# Side-chain swaps in a nanobody designed against NsrR

The target was the HTH-type transcriptional repressor NsrR from Streptomyces coelicolor.

Target sequence: MRLTKFTDLALRSLMRLAVVRDGDEPLATREVAEVVGVPYTHAAKAITRLQHLGVVEARRGRGGGLTLTDLGRRVSVGWLVRELEGEAEVVDCEGDNPCPLRGACRLRRALRDAQEAFYAALDPLTVTDLVAAPTGPVLLGLTDRPSG

Starting nanobody, numbered sequentially along the chain: QVQLQESGGGLVQAGGSLRLSCTTSGFLSSLSVISWFRQAPGEEREFVGEILLVSYNPRYADSVKGRFTISRDNAKNTFYLQMNSLKTEDTAVYYCARAEYGRNKYPTEEWYDPWGQGTQVTVSS

Predicted complex (target, then binder):
């Protein structure tokens, strides 16, 4: 089971936003891109998707920037991953599956069950849980700008 | 289209336990919130707790934290309020209600539609 680069980027962006305390200055998209280590346009696309999900809010103008919403603090990581990955099955219709018989019901069903178990393990977690020590402090240390 | 029905109310002695059920019919979106409220005679409805369907971590009013637990059985389309260590102050009509989580605010009573009809809980000393 492998997350897409987009999902990984989106999750890491949320984790960086989650370590921002109430009262700290909001982050710009450029700052998120720098911490996650991706081009600005890739970070911007991920942020747009997260805004559509309602987990990130962007405010324009003086004192504006990106923040994690209350929904973003409450949602399940398992739910987030499902939303970001979509309904793609573990077996790849793009020819990654070595079996020529699509509809091998036993294998396909077993892999669907394994995929659900993967998400189910993530379901009780929030992004806030993911940035508990030691991860949160490390994320803050990756920037030139102190939080706080 | 969404309908809610509470059940499981009754008379219980202080210190006892009771489990309420909220059976749902119709479609609940992933952004739905199922909440429990209670109302004692002559008082306003009081928030008890809630579960956001995209979250596994329910939230509770301070007055019931540690005593009440919200859970869900997806196979039965049912949400439960497990009430332990009941006190006479817990005597009320208990309602379940649904709202859509559209903003980042704690939903007010006005945002809930539909409401169940309520189930009476009476805690005797």
């Amino acid at each position: 089971m492998r997350l897409t680069k987009f999902t990984d980027l989106a999750l890491r962006s949320l984790m960086r936003l989650a370590v921002v305390r109430d009262g700290d200055e909001p982050l710009a998209t450029r700052e998120v891109a720098e911490v996650v280590g991706v081009p600005y346009t890739h970070a911007a696309k991920a942020i747009t998707r997260l805004q559509h999900l309602g987990v990130v809010e962007a405010r324009r103008g003086r004192g504006g920037g990106l923040t994690l919403t209350d929904l973003g603090r409450r949602v399940s990581v398992g739910w987030l991953v499902r939303e970001l990955e979509g309904e793609a099955e573990v077996v790849d219709c793009e020819g990654d599956n070595p079996c020529p018989l699509r509809g091998a019901c036993r294998l396909r069903r077993a892999l669907r069950d394994a995929q659900e178990a993967f998400y189910a393990a993530l379901d009780p977690l929030t992004v806030t849980d993911l940035v508990a020590a030691p991860t949160g402090p490390v994320l803050l240390g990756l920037t030139d700008r102190p939080s706080g | 289209q969404v309908q809610l029905q509470e059940s499981g109310g009754g008379l219980v002695q202080a210190g006892g336990s009771l489990r309420l059920s909220c059976t749902t019919s119709g479609f609940l979106s992933s952004l739905s919130v199922i909440s429990w409220f209670r109302q004692a005679p002559g008082e306003e409805r009081e928030f008890v707790g809630e579960i956001l369907l995209v979250s596994y971590n329910p939230r509770y009013a301070d007055s019931v934290k540690g005593r009440f637990t919200i859970s869900r059985d997806n196979a039965k389309n049912t949400f439960y309020l497990q009430m332990n260590s009941l006190k006479t102050e817990d005597t009320a009509v208990y309602y379940c209600a649904r709202a859509e989580y559209g903003r980042n605010k704690y939903p007010t009573e006005e945002w809930y539609d539909p409401w169940g009809q309520g189930t009476q809980v009476t805690v005797s000393s």

Nothing was measured: every structure and outcome described here was a computed prediction.

## V54A/S55G

The first variant changed Val54 and Ser55 in the binder's CDR2 loop, whose contacts were unknown because the starting design could not be placed reliably. V54A/S55G left the nanobody a far stronger predicted binder, and it became the best design so far.

Ala54 formed a backbone-to-backbone hydrogen bond with target Ser76 and rested against target Trp79, while Gly55 only grazed target Arg74, Val75 and Ser76. Smaller side chains probably let the loop approach closely, though this variant could not divide the credit between them.

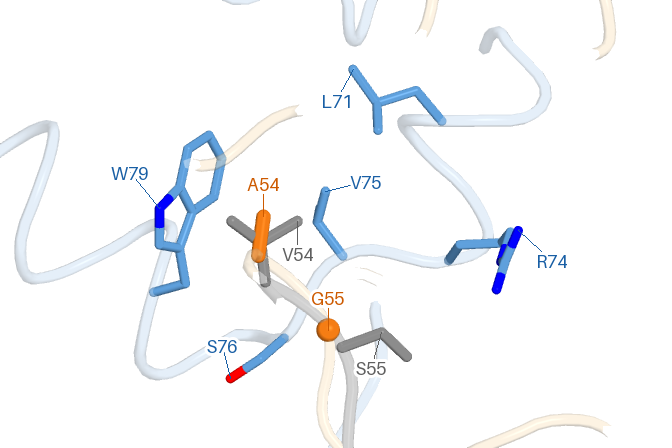
V54A/S55G beside target Leu71, Arg74, Val75, Ser76 and Trp79, with old side chains gray, new ones orange and target residues blue. Each close-up shows one of several predicted models, with close polar atoms joined by dashes; the text counts only contacts that most of the models share.

## L52E/N104R

Binder Leu52, in CDR2, lay against target Leu71 and Arg74, while Asn104, in CDR3, had no consistent partner. After L52E/N104R, predicted affinity was far lower, and both swaps were dropped.

No reliable pose remained to inspect. Placing a charge against the hydrophobic target Leu71 was a plausible cause, but N104R may also have contributed.

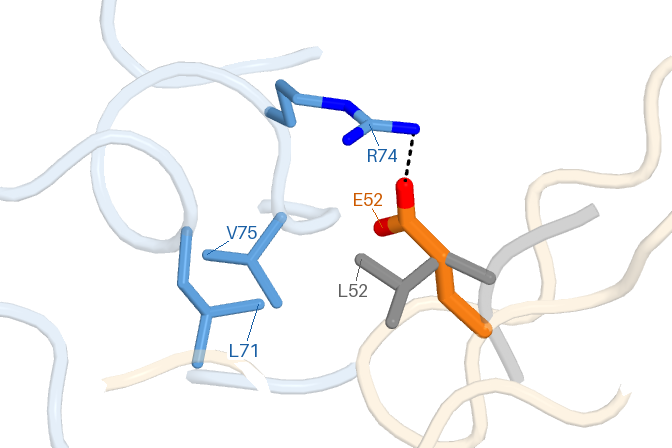
L52E beside target Leu71, Arg74 and Val75.

## G55H

Binder Gly55, which skimmed target Arg74, Val75 and Ser76, became histidine. For G55H, the model expected binding to fall sharply, so glycine stayed.

The nanobody could no longer be positioned with confidence. An imidazole ring probably did not fit where the two chains ran so close.

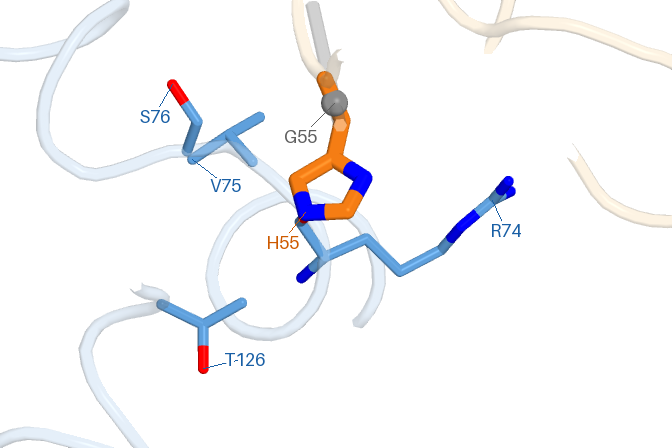
G55H beside target Arg74, Val75, Ser76 and Thr126.

## Y106G

This swap removed the ring of Tyr106, in CDR3, which leaned on target Asp70. Carrying Y106G, the binder was predicted to attach less firmly, and tyrosine was retained.

Gly106 made no lasting contact. Elsewhere, binder Arg59 gained a salt bridge to target Asp70, and binder Tyr101 a hydrogen bond to the backbone of target Leu71. These apparently did not offset the lost packing, or perhaps the flexibility that glycine added.

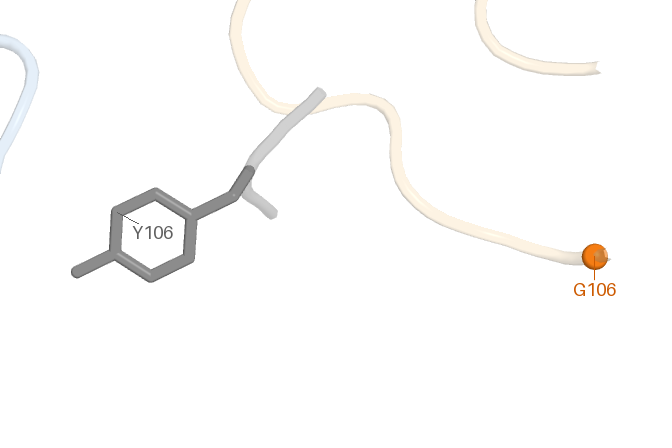
Y106G with the old binder laid onto the new pose and no target residue near enough to draw.

## Y56V

Binder Tyr56, in CDR2, sat against target Asp123 and Pro124. Engineered into the best design so far, Y56V tightened modelled binding and was carried forward.

Val56 nestled among target Ser76, Pro124 and Thr126, and its backbone hydrogen-bonded to that of target Arg74. Binder Arg59 also gained a salt bridge to target Asp70. A compact, nonpolar side chain seemed to fit between these target loops better than a long aromatic one.

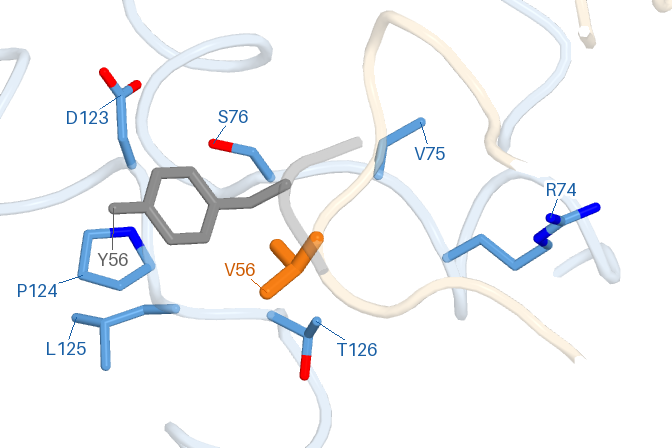
Y56V beside target Arg74, Ser76, Asp123, Pro124 and Thr126.

## E50D

Binder Glu50, in CDR2, formed a salt bridge with target Arg74. E50D left the nanobody a slightly stronger binder in the prediction, and this variant became the best design so far.

Asp50 kept the same bridge, so the contacts did not explain the small gain. Being one methylene shorter, aspartate may have given up less freedom on pairing.

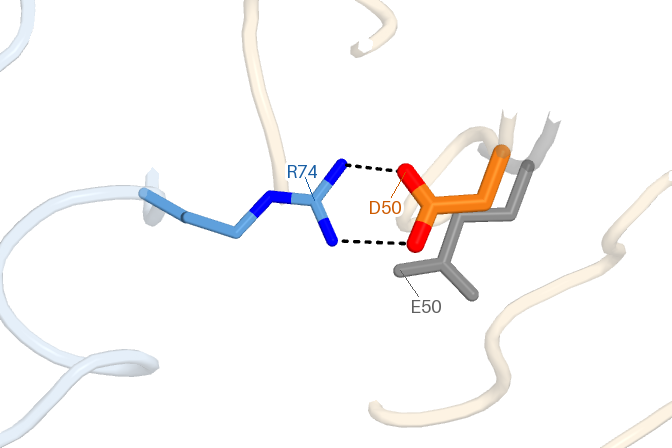
E50D beside target Arg74.

## A54G

Binder Ala54 touched target Trp79 and shared a backbone hydrogen bond with target Ser76. After A54G, computed affinity was lower, so alanine stayed.

Gly54 kept the hydrogen bond but lost the tryptophan contact, while binder Arg103 gained packing on target His52 and a hydrogen bond to its backbone. Alanine's methyl group probably mattered, by covering part of the indole ring or by stiffening the loop.

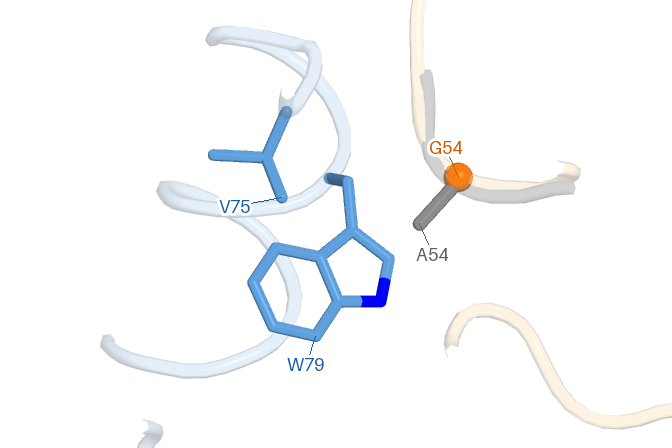
A54G beside target Val75 and Trp79.

## V56Y/Y101F

Binder Val56 contacted target Ser76, Pro124 and Thr126. Tyr101, in CDR3, hydrogen-bonded to target Asp70 and Arg74 and lay on target Leu71. For V56Y/Y101F, the model expected binding to fall, and neither swap was kept.

Tyr56 returned to target Asp123 and Pro124, and Phe101 packed against target Asp70 and Leu71 without the hydrogen bonds. Binder Asp50 and Asn57 gained hydrogen bonds involving backbone atoms. However, target Trp79 lost its hydrogen bond with binder Ser30 and its packing with binder Leu31, and binder Arg59 lost its salt bridge. Tyrosine had already fared worse than valine at position 56, so the cost of Y101F itself remained uncertain.

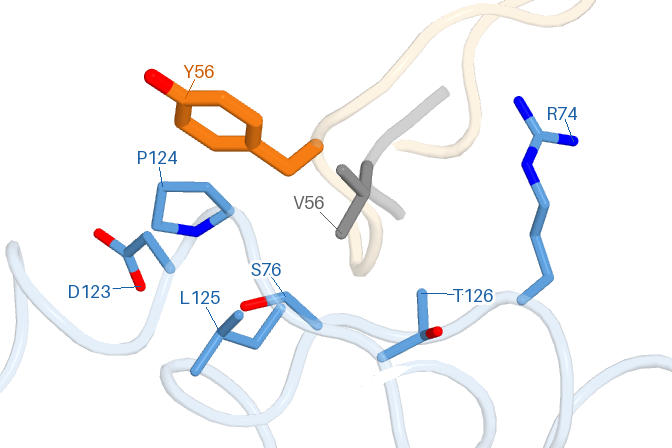
V56Y beside target Ser76, Asp123, Pro124 and Thr126.

## S30N

Binder Ser30, in CDR1, both touched and hydrogen-bonded to target Trp79. Carrying S30N, the binder was expected to attach with about equal firmness, and serine remained.

Asn30 kept the packing without the hydrogen bond. Binder Arg103 reached target His52, and binder Tyr106 hydrogen-bonded to target Glu57 and touched target Thr69. Either the serine's bond was worth little or these gains compensated.

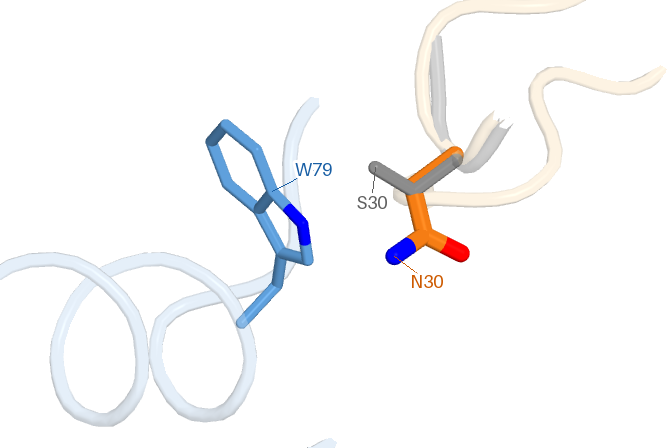
S30N beside target Trp79.

## R59N

Binder Arg59, in CDR2, formed a salt bridge with target Asp70 but also pressed against the like-charged target Arg74. Introduced into the best design so far, R59N roughly preserved predicted binding and was not adopted.

Asn59 merely brushed target Arg74. An attraction and a repulsion had disappeared together and may have cancelled, a reminder to judge a salt bridge along with its neighbours.

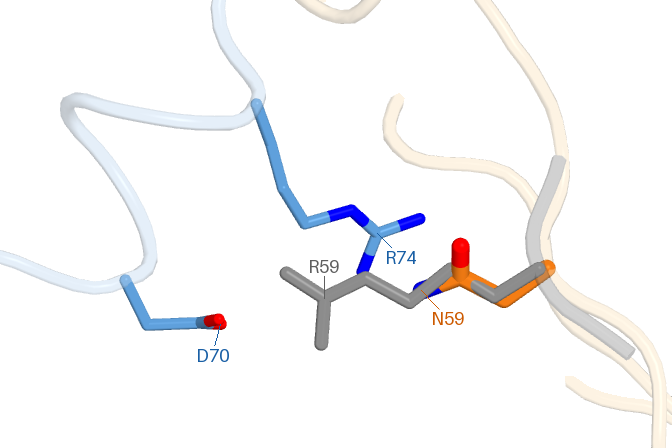
R59N beside target Asp70 and Arg74.

## D50Q/Y101M

Binder Asp50 paired with target Arg74, while binder Tyr101 hydrogen-bonded to target Asp70 and Arg74 and touched target Leu71. D50Q/Y101M left the nanobody a far weaker predicted binder, and both swaps were discarded.

Gln50 offered a hydrogen bond in place of the salt bridge, and Met101 only packed against target Asp70 and Leu71. Binder Lys105 also came near the target's own Arg59, a like charge. Weakening the polar network around target Arg74 was a likely cause, though neither swap was tested alone.

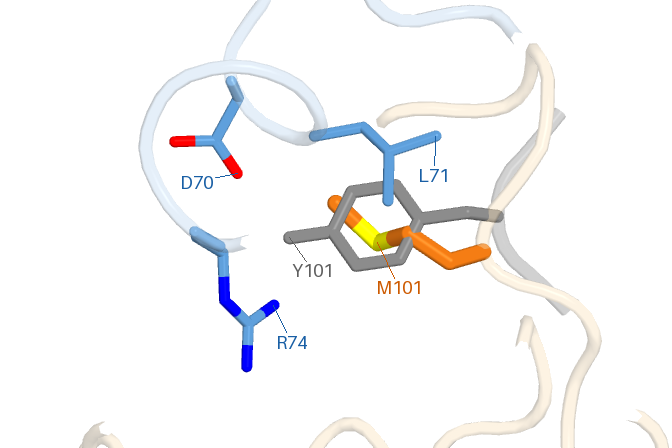
Y101M beside target Asp70, Leu71 and Arg74.

## G55S

Binder Gly55, in light contact with target Arg74, Val75 and Ser76, reverted to the starting serine. After G55S, modelled affinity was lower, and glycine was kept.

Ser55 gained a hydrogen bond to the backbone of target Arg74, and binder Ala54 reached target Val75. Binder Val56, however, left target Ser76, Pro124 and Thr126 for Asp123. Together with the histidine result, this suggested that even a small side chain here disturbed the loop's fit.

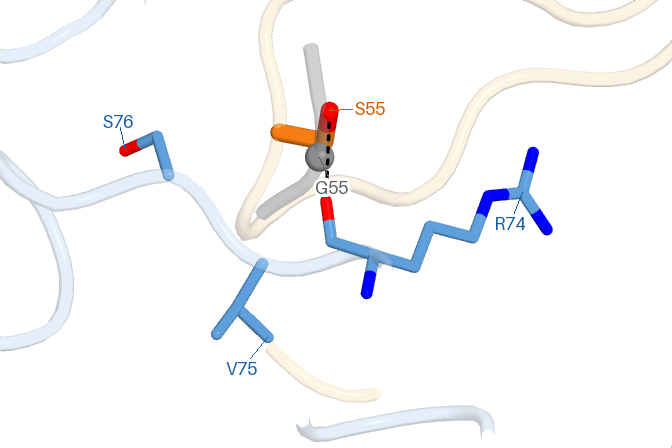
G55S beside target Arg74, Val75 and Ser76.

## S30F

Binder Ser30, hydrogen-bonded to target Trp79 and lying against it, became phenylalanine. For S30F, the model expected binding to fall, so serine stayed.

Phe30 still touched the tryptophan but made no hydrogen bond. Asparagine had lost that bond without evident cost, so the ring's bulk or lack of polarity seemed the likelier problem.

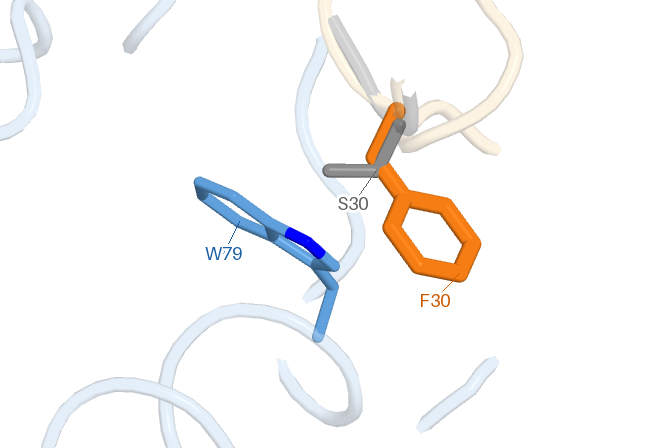
S30F beside target Trp79.

## V56P

Binder Val56, seated among target Ser76, Pro124 and Thr126, became proline. Carrying V56P, the binder was predicted to attach about as firmly, and valine remained.

Pro56 met the same residues. This supported the inference that the site favored a compact, nonpolar side chain over tyrosine.

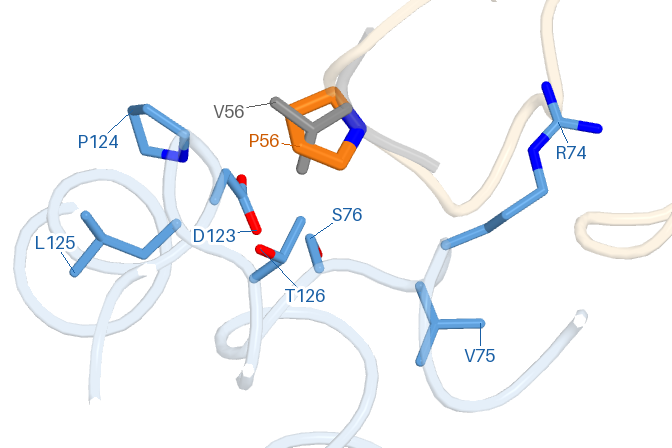
V56P beside target Ser76, Asp123, Pro124 and Thr126.

## The design with E50D/V54A/S55G/Y56V

The best design overall carried E50D/V54A/S55G/Y56V. It had a confidently modelled interface and far better predicted binding than the start.

Final sequence: QVQLQESGGGLVQAGGSLRLSCTTSGFLSSLSVISWFRQAPGEEREFVGDILLAGVNPRYADSVKGRFTISRDNAKNTFYLQMNSLKTEDTAVYYCARAEYGRNKYPTEEWYDPWGQGTQVTVSS

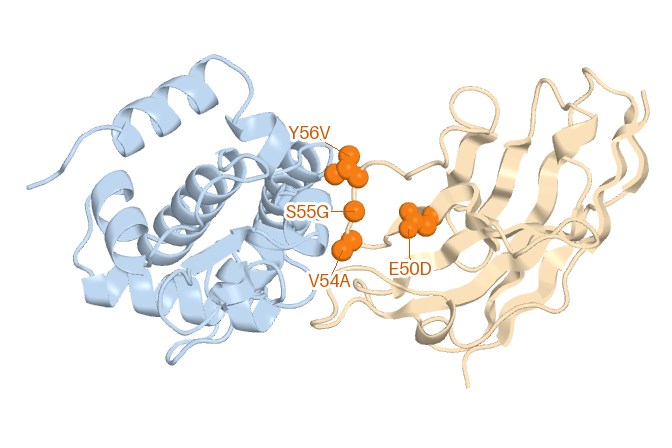
The whole final complex, with the target pale blue, the binder pale orange and side chains that differ from the start as orange spheres.

## What NsrR wanted from a binder

The predictions favored a compact CDR2 lying close along the target loop at Val75 and Ser76. That meant alanine at binder position 54 to meet target Trp79, glycine at 55, and valine or proline at 56 against target Pro124 and Thr126.

On the target helix bearing Asp70, Leu71 and Arg74, they favored an acid at binder position 50, with aspartate slightly ahead, a hydrophobic Leu52 and a hydrogen-bonding Tyr101. The case for these three chemistries rested on contacts and paired swaps. Binder Ser30 and Leu31 covered target Trp79, and asparagine was tolerated at binder positions 30 and 59.

The predictions argued against adding a side chain at binder position 55, aromatic rings at 30 or 56, and glycine at 54 or 106, even though Tyr106 made no steady contact in the final complex. Less certainly, they argued against a charge at 52 and against weakening the polar partners of target Arg74.